# Fitting a nanobody to a tryptophan and its charged neighbors on DamX

How does a binder cover a surface that is both greasy and charged? This site on the cell division protein DamX, from Pseudomonas fluorescens, mixes a tryptophan, prolines and leucines with lysines and exposed backbone. Nonpolar groups benefit from burial, while polar ones need partners to replace the water they lose.

Target sequence: MTVAKAAGGSWYAGQPTGNYVVQILGTSSESAAQNFVKEQGGEYRYFKKVLNGKPLYVITYGNFANRDAAVSAIKALPAKVQAGKPWPRTVASVQQELATTR

Starting nanobody: QVQLVESGGGLVQAGGSLRLSCAASGRTLSNYAVGWFRQAPGKEREFVAAIIWDSDYEYYADSVKGRFTISRDNAKNTVYLQMNSLKPEDTAVYYCAAVELSLFRGGRPEYFDYWGQGTQVTVSS

Every structure here is modeled, and every verdict on binding is a prediction from that model, with nothing measured. Residues are numbered sequentially along each chain, without an antibody numbering scheme.

Initially, the binder's CDR2 loop gathers around target Trp87, while CDR3 reaches target Lys49, Leu51 and Leu56. Both loops meet target Lys85. Each design mutates the running best, beginning with this nanobody.

## 1. Y57L/F104M

Y57L/F104M scores far below the starting design. Binder Tyr57 originally rests on target Trp87 and Pro88, and binder Phe104 on target Lys85. With both rings replaced, the model finds no reliable pose. Flat aromatic surfaces may matter, but neither mutation can be blamed alone.

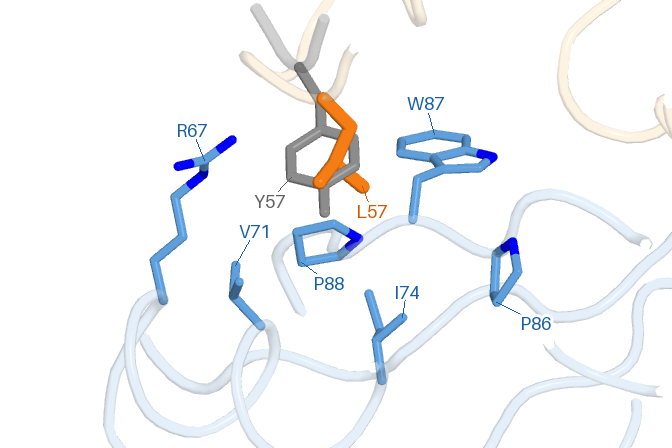
Y57L, with the old side chain gray, the new one orange, and target residues including Val71, Trp87 and Pro88 blue. Dashes in these pictures mark polar contacts in a single prediction; the discussion ignores those that don't recur across predictions.

## 2. G106K

G106K is predicted to weaken binding sharply. Gly106, in the binder's CDR3, only grazes target Gly84 and Lys85, and the variant cannot be placed with confidence. The loop may need glycine's small size or flexibility, and a positive charge near target Lys85 could add repulsion.

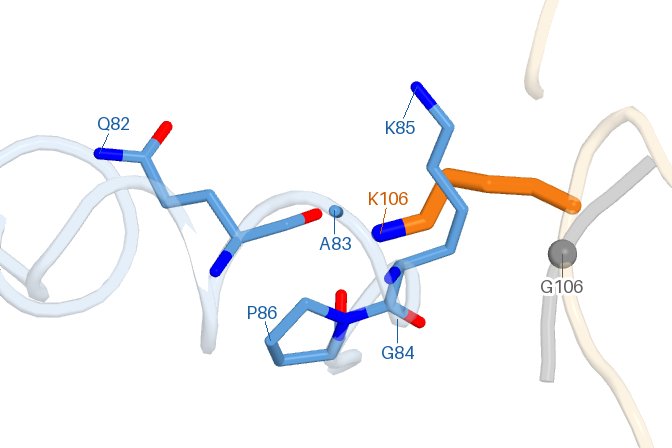
G106K laid onto the earlier design's pose, near target Gly84, Lys85 and Pro86.

## 3. I52L

I52L makes a much poorer predicted binder. Either isomer lies against target Trp87, and the variant even adds contacts, from binder Asp54 to that tryptophan and from binder Ser102 to target Gln23. These contacts do not explain the loss.

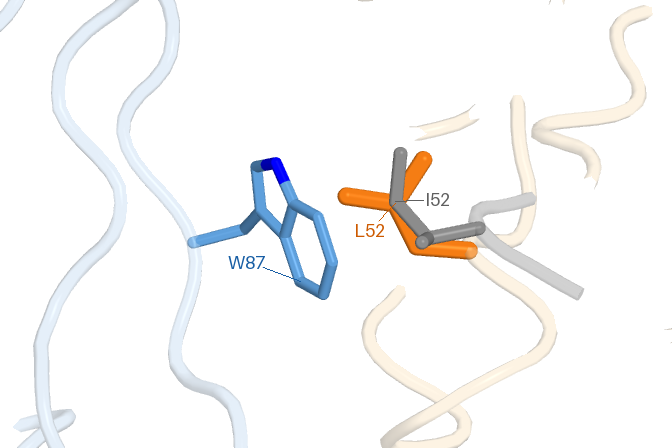
I52L beside target Trp87.

## 4. Y59S

Y59S scores far below the starting design. In CDR2, binder Tyr59 hydrogen bonds to the backbone of target Lys85 and Pro86 while leaning on that lysine. The serine variant has no dependable pose. Serine keeps a hydroxyl but probably cannot reach the same partners.

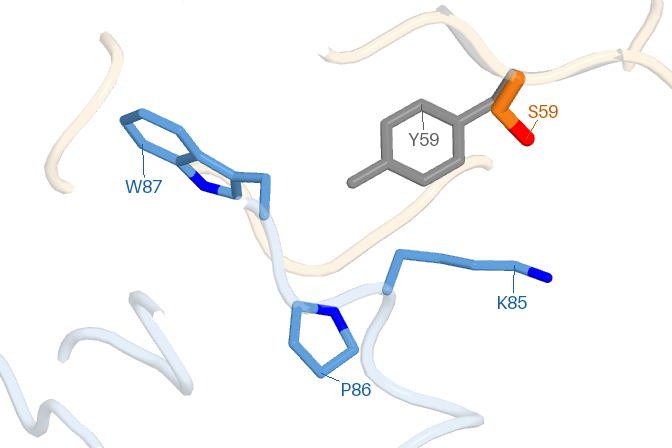
Y59S laid onto the earlier design's pose, with target Lys85, Pro86 and Trp87.

## 5. L101D

L101D is predicted to strengthen binding and becomes the running best. Binder Leu101 touches target Trp87 and uses its backbone to hydrogen bond with target Gln23. Aspartate keeps the tryptophan contact, loses the bond and sits near the like charge of target Glu97. The contacts leave the gain unexplained, though a smaller side chain may suit this CDR3 position.

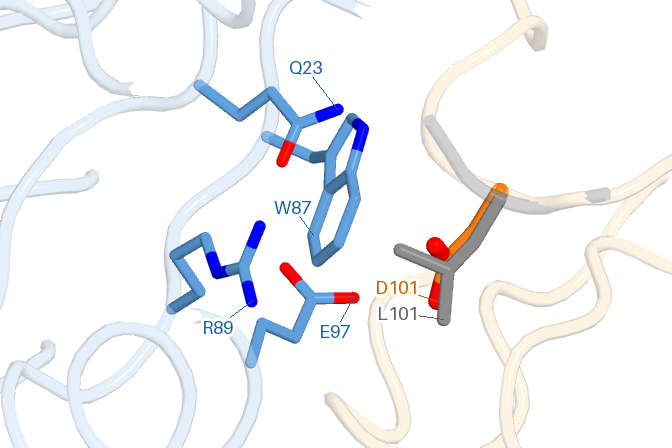
L101D among target Gln23, Trp87, Arg89 and Glu97.

## 6. Y59S

Repeated on top of L101D, Y59S is predicted to diminish binding. Serine loses tyrosine's hydrogen bonds to the target backbone and only brushes target Lys85. New backbone bonds, from binder Asp101 to target Gln23 and binder Gly106 to target Gly84, apparently cannot compensate.

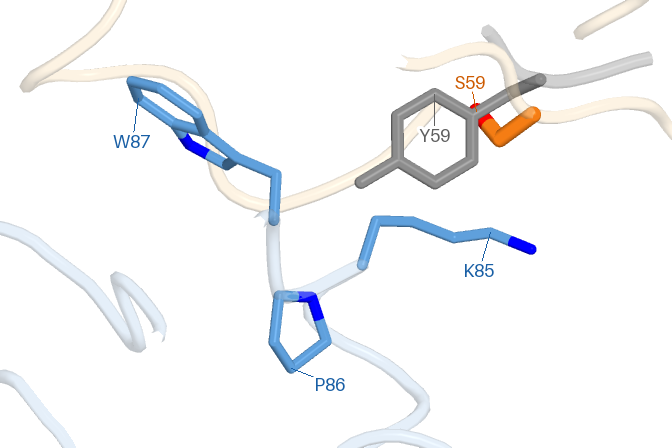
Y59S beside target Lys85, Pro86 and Trp87.

## 7. G106F

G106F scores far below the running best. Phenylalanine settles against target Lys85, which glycine hardly reaches, and binder Arg105 gains a bond to the backbone of target Gly26. However, binder Tyr57 loses contact with target Val71. Since lysine and phenylalanine both fare badly here, bulk or lost flexibility seems a likelier cause than charge alone.

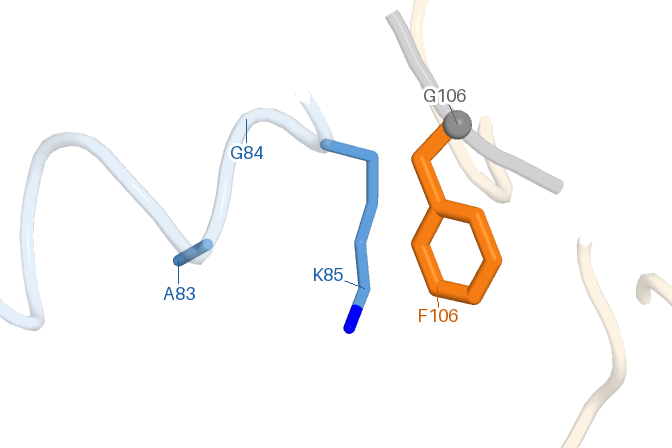
G106F near target Ala83, Gly84 and Lys85.

## 8. L103M/F104M

With L103M/F104M, the nanobody is a far poorer predicted binder. Binder Leu103 had nestled against target Leu51 and Leu56, and binder Phe104 against target Lys85. The double mutant yields no trustworthy pose. Methionine is also hydrophobic, but its flexible chain may cost more to hold in place at either position.

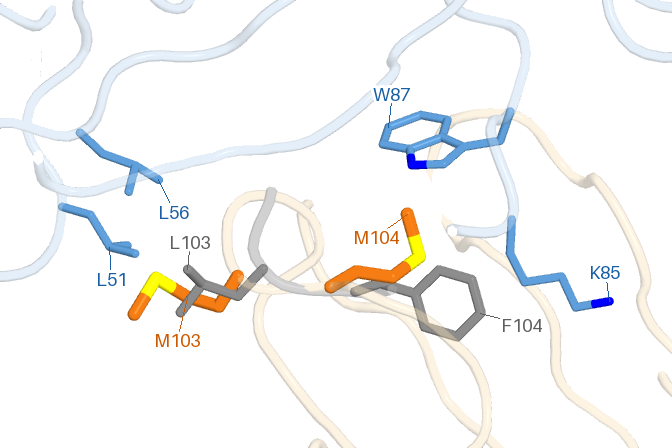
L103M/F104M with target Leu51, Leu56, Lys85 and Trp87.

## 9. S102T/L103W

S102T/L103W scores about level with the running best and is not carried forward. Like serine, binder Thr102 hydrogen bonds to target Lys49, but its packing shifts from that lysine to target Leu56, and its backbone bonds to target Gly26. Binder Trp103 keeps target Leu56 and trades Leu51 for Gly26, Thr27 and Ser28. A wider footprint need not improve the prediction.

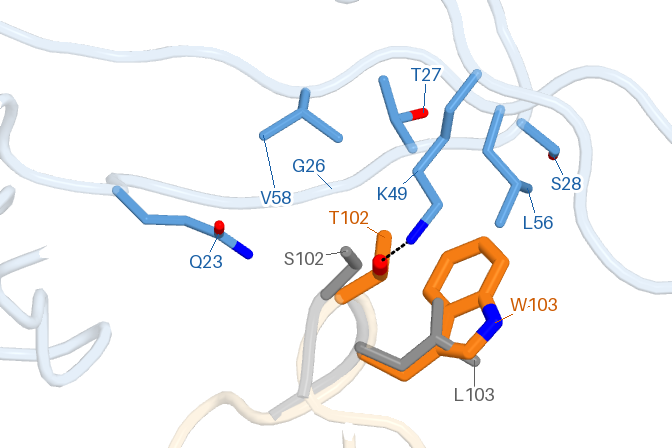
S102T/L103W with target Gly26, Thr27, Ser28, Lys49 and Leu56.

## 10. Y57F/D101A

Y57F/D101A is predicted to boost binding, and both mutations enter the running best. Binder Phe57 keeps tyrosine's contacts with target Val71, Trp87 and Pro88 and adds Ile74. Binder Ala101 still touches target Trp87, without placing a negative charge near target Glu97.

Either a less polar ring or reduced repulsion could account for the gain. It comes even though binder Tyr59 loses its bond to the backbone of target Lys85.

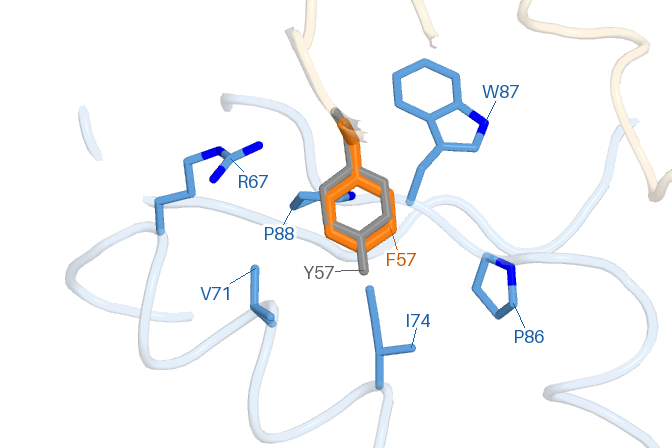
Y57F among target Val71, Ile74, Trp87 and Pro88.

## 11. D56A

D56A is predicted to weaken binding greatly. Both aspartate and alanine make only glancing contact with target Arg67, but their neighbors change. Binder Ser55 loses its bond to the backbone of target Pro88, and binder Phe57 leaves target Ile74, although binder Tyr59 regains its bond to target Lys85. The aspartate may act indirectly, by shaping CDR2.

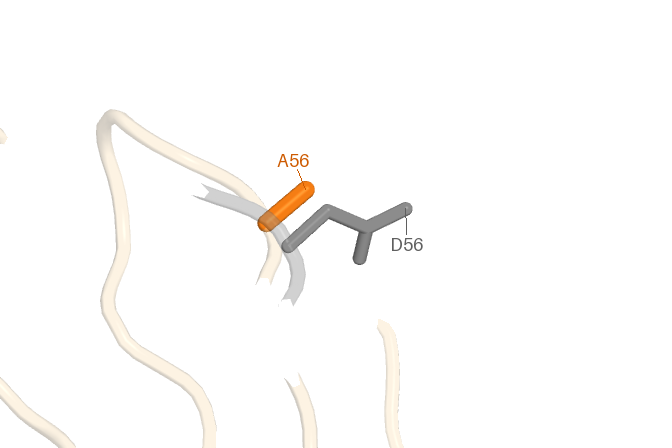
D56A, with no target residue close enough to be drawn.

## 12. F104A

F104A scores below the running best. The ring that lay along target Lys85 becomes a methyl group that just skims target Gly84. Binder Phe47 now meets the lysine, and binder Gly106 forms a backbone bond with target Gly84, but these seem an incomplete substitute for the ring.

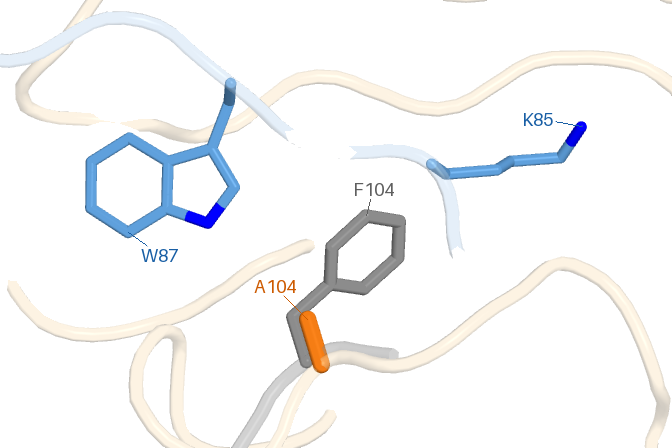
F104A beside target Lys85 and Trp87.

## 13. S55Y/F57G

S55Y/F57G gives a much poorer predicted binder. Binder Tyr55 keeps serine's contacts with target Arg67 and Trp87 and reaches Arg89 and Ser93, but loses the bond to the backbone of target Pro88. Binder Gly57 gives up the patch formed by target Val71, Ile74, Trp87 and Pro88. Uncovering that nonpolar surface is a plausible cause, though the mutations are not tested separately.

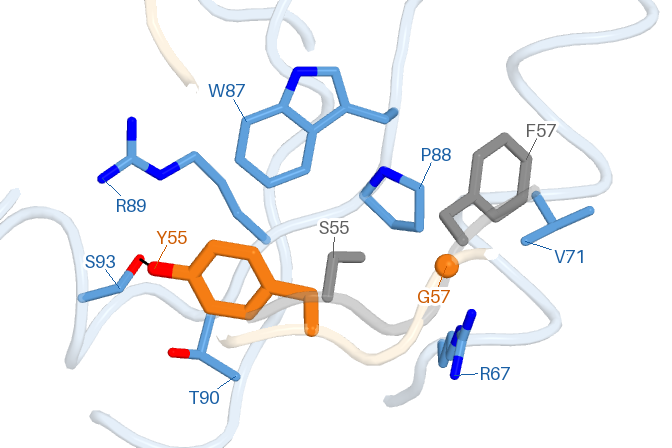
S55Y/F57G with target Arg67, Val71, Trp87, Pro88, Arg89 and Ser93.

## 14. G107L

G107L scores above the running best and replaces it. Binder Gly107 scarcely meets target Lys85, whereas leucine rests against it. Lysine has a long hydrocarbon stem beneath its charge, which may make leucine a good partner. Meanwhile, binder Tyr59 recovers its bond to that lysine's backbone and binder Phe104 reaches target Trp87, while binder Phe57 slips off target Ile74.

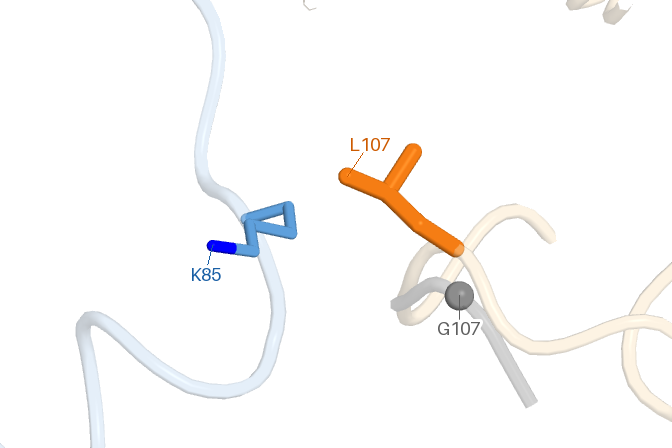
G107L beside target Lys85.

## 15. F104G

F104G is predicted to diminish binding severely. Binder Phe104 spans target Lys85 and Trp87, while glycine makes only faint contact with the tryptophan and the target stretch from Gln23 to Gly26. Binder Ser55 also leaves the tryptophan, and binder Tyr59 loses its bond to the lysine. New contacts from binder Ala33 and Asp54 apparently do not offset the missing ring.

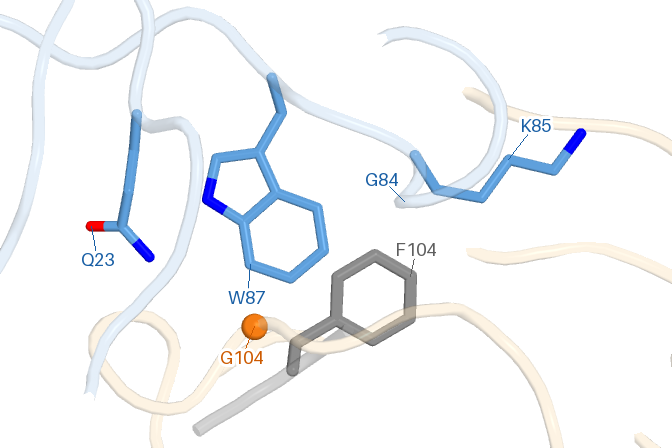
F104G with target Gln23, Gly84, Lys85 and Trp87.

## 16. Y59I/F104Y

Y59I/F104Y scores far below the running best. Binder Ile59 makes no lasting target contact, forfeiting tyrosine's bonds to the backbone of target Lys85 and Pro86. Binder Tyr104 preserves the ring contacts with target Lys85 and Trp87. The Y59S results point toward position 59, but a cost from the new hydroxyl at 104 cannot be excluded.

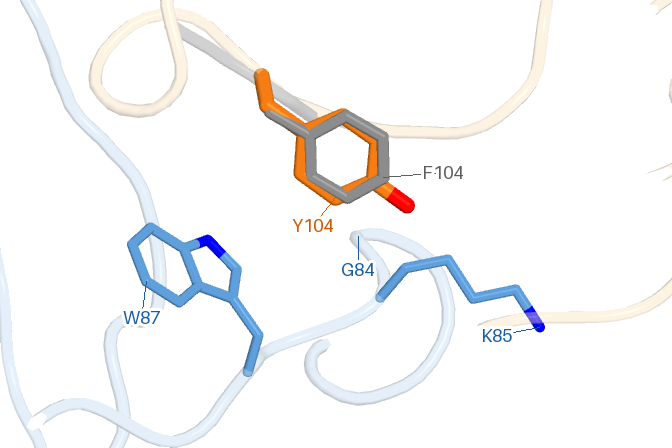
F104Y near target Gly84, Lys85 and Trp87.

## What this target wants

The overall best is design 14, which carries Y57F/L101A/G107L relative to the start. It is a far better predicted binder than the starting nanobody, with a confidently modeled interface.

Final sequence: QVQLVESGGGLVQAGGSLRLSCAASGRTLSNYAVGWFRQAPGKEREFVAAIIWDSDFEYYADSVKGRFTISRDNAKNTVYLQMNSLKPEDTAVYYCAAVEASLFRGLRPEYFDYWGQGTQVTVSS

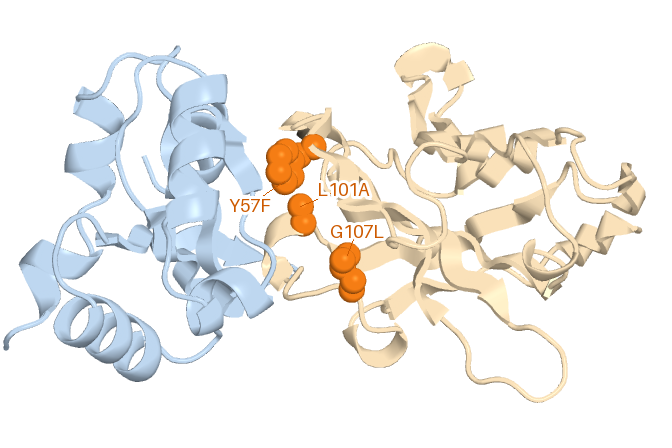
The final complex, with the target pale blue, the binder pale orange, and side chains that differ from the start as orange spheres.

The predictions favor a binder that surrounds target Trp87 and Lys85. Aromatic binder residues carry much of this interface: Phe57 covers the nonpolar patch beside the tryptophan, Tyr59 reaches the target backbone with its hydroxyl, and Phe104 spans the tryptophan and lysine. Leucine at binder position 107 adds cover for the lysine.

Elsewhere on the binder, they favor a residue smaller than leucine at 101, with alanine supported only alongside Y57F. A small hydroxyl side chain at 102 suits target Lys49, and a hydrophobic one at 103 suits target Leu56, with Ser/Leu and Thr/Trp scoring alike.

The predictions argue against removing the binder's rings at 57, 59 or 104, or adding bulk at Gly106. They also favor keeping binder Ile52 and Asp56, where modest-looking mutations bring large predicted losses.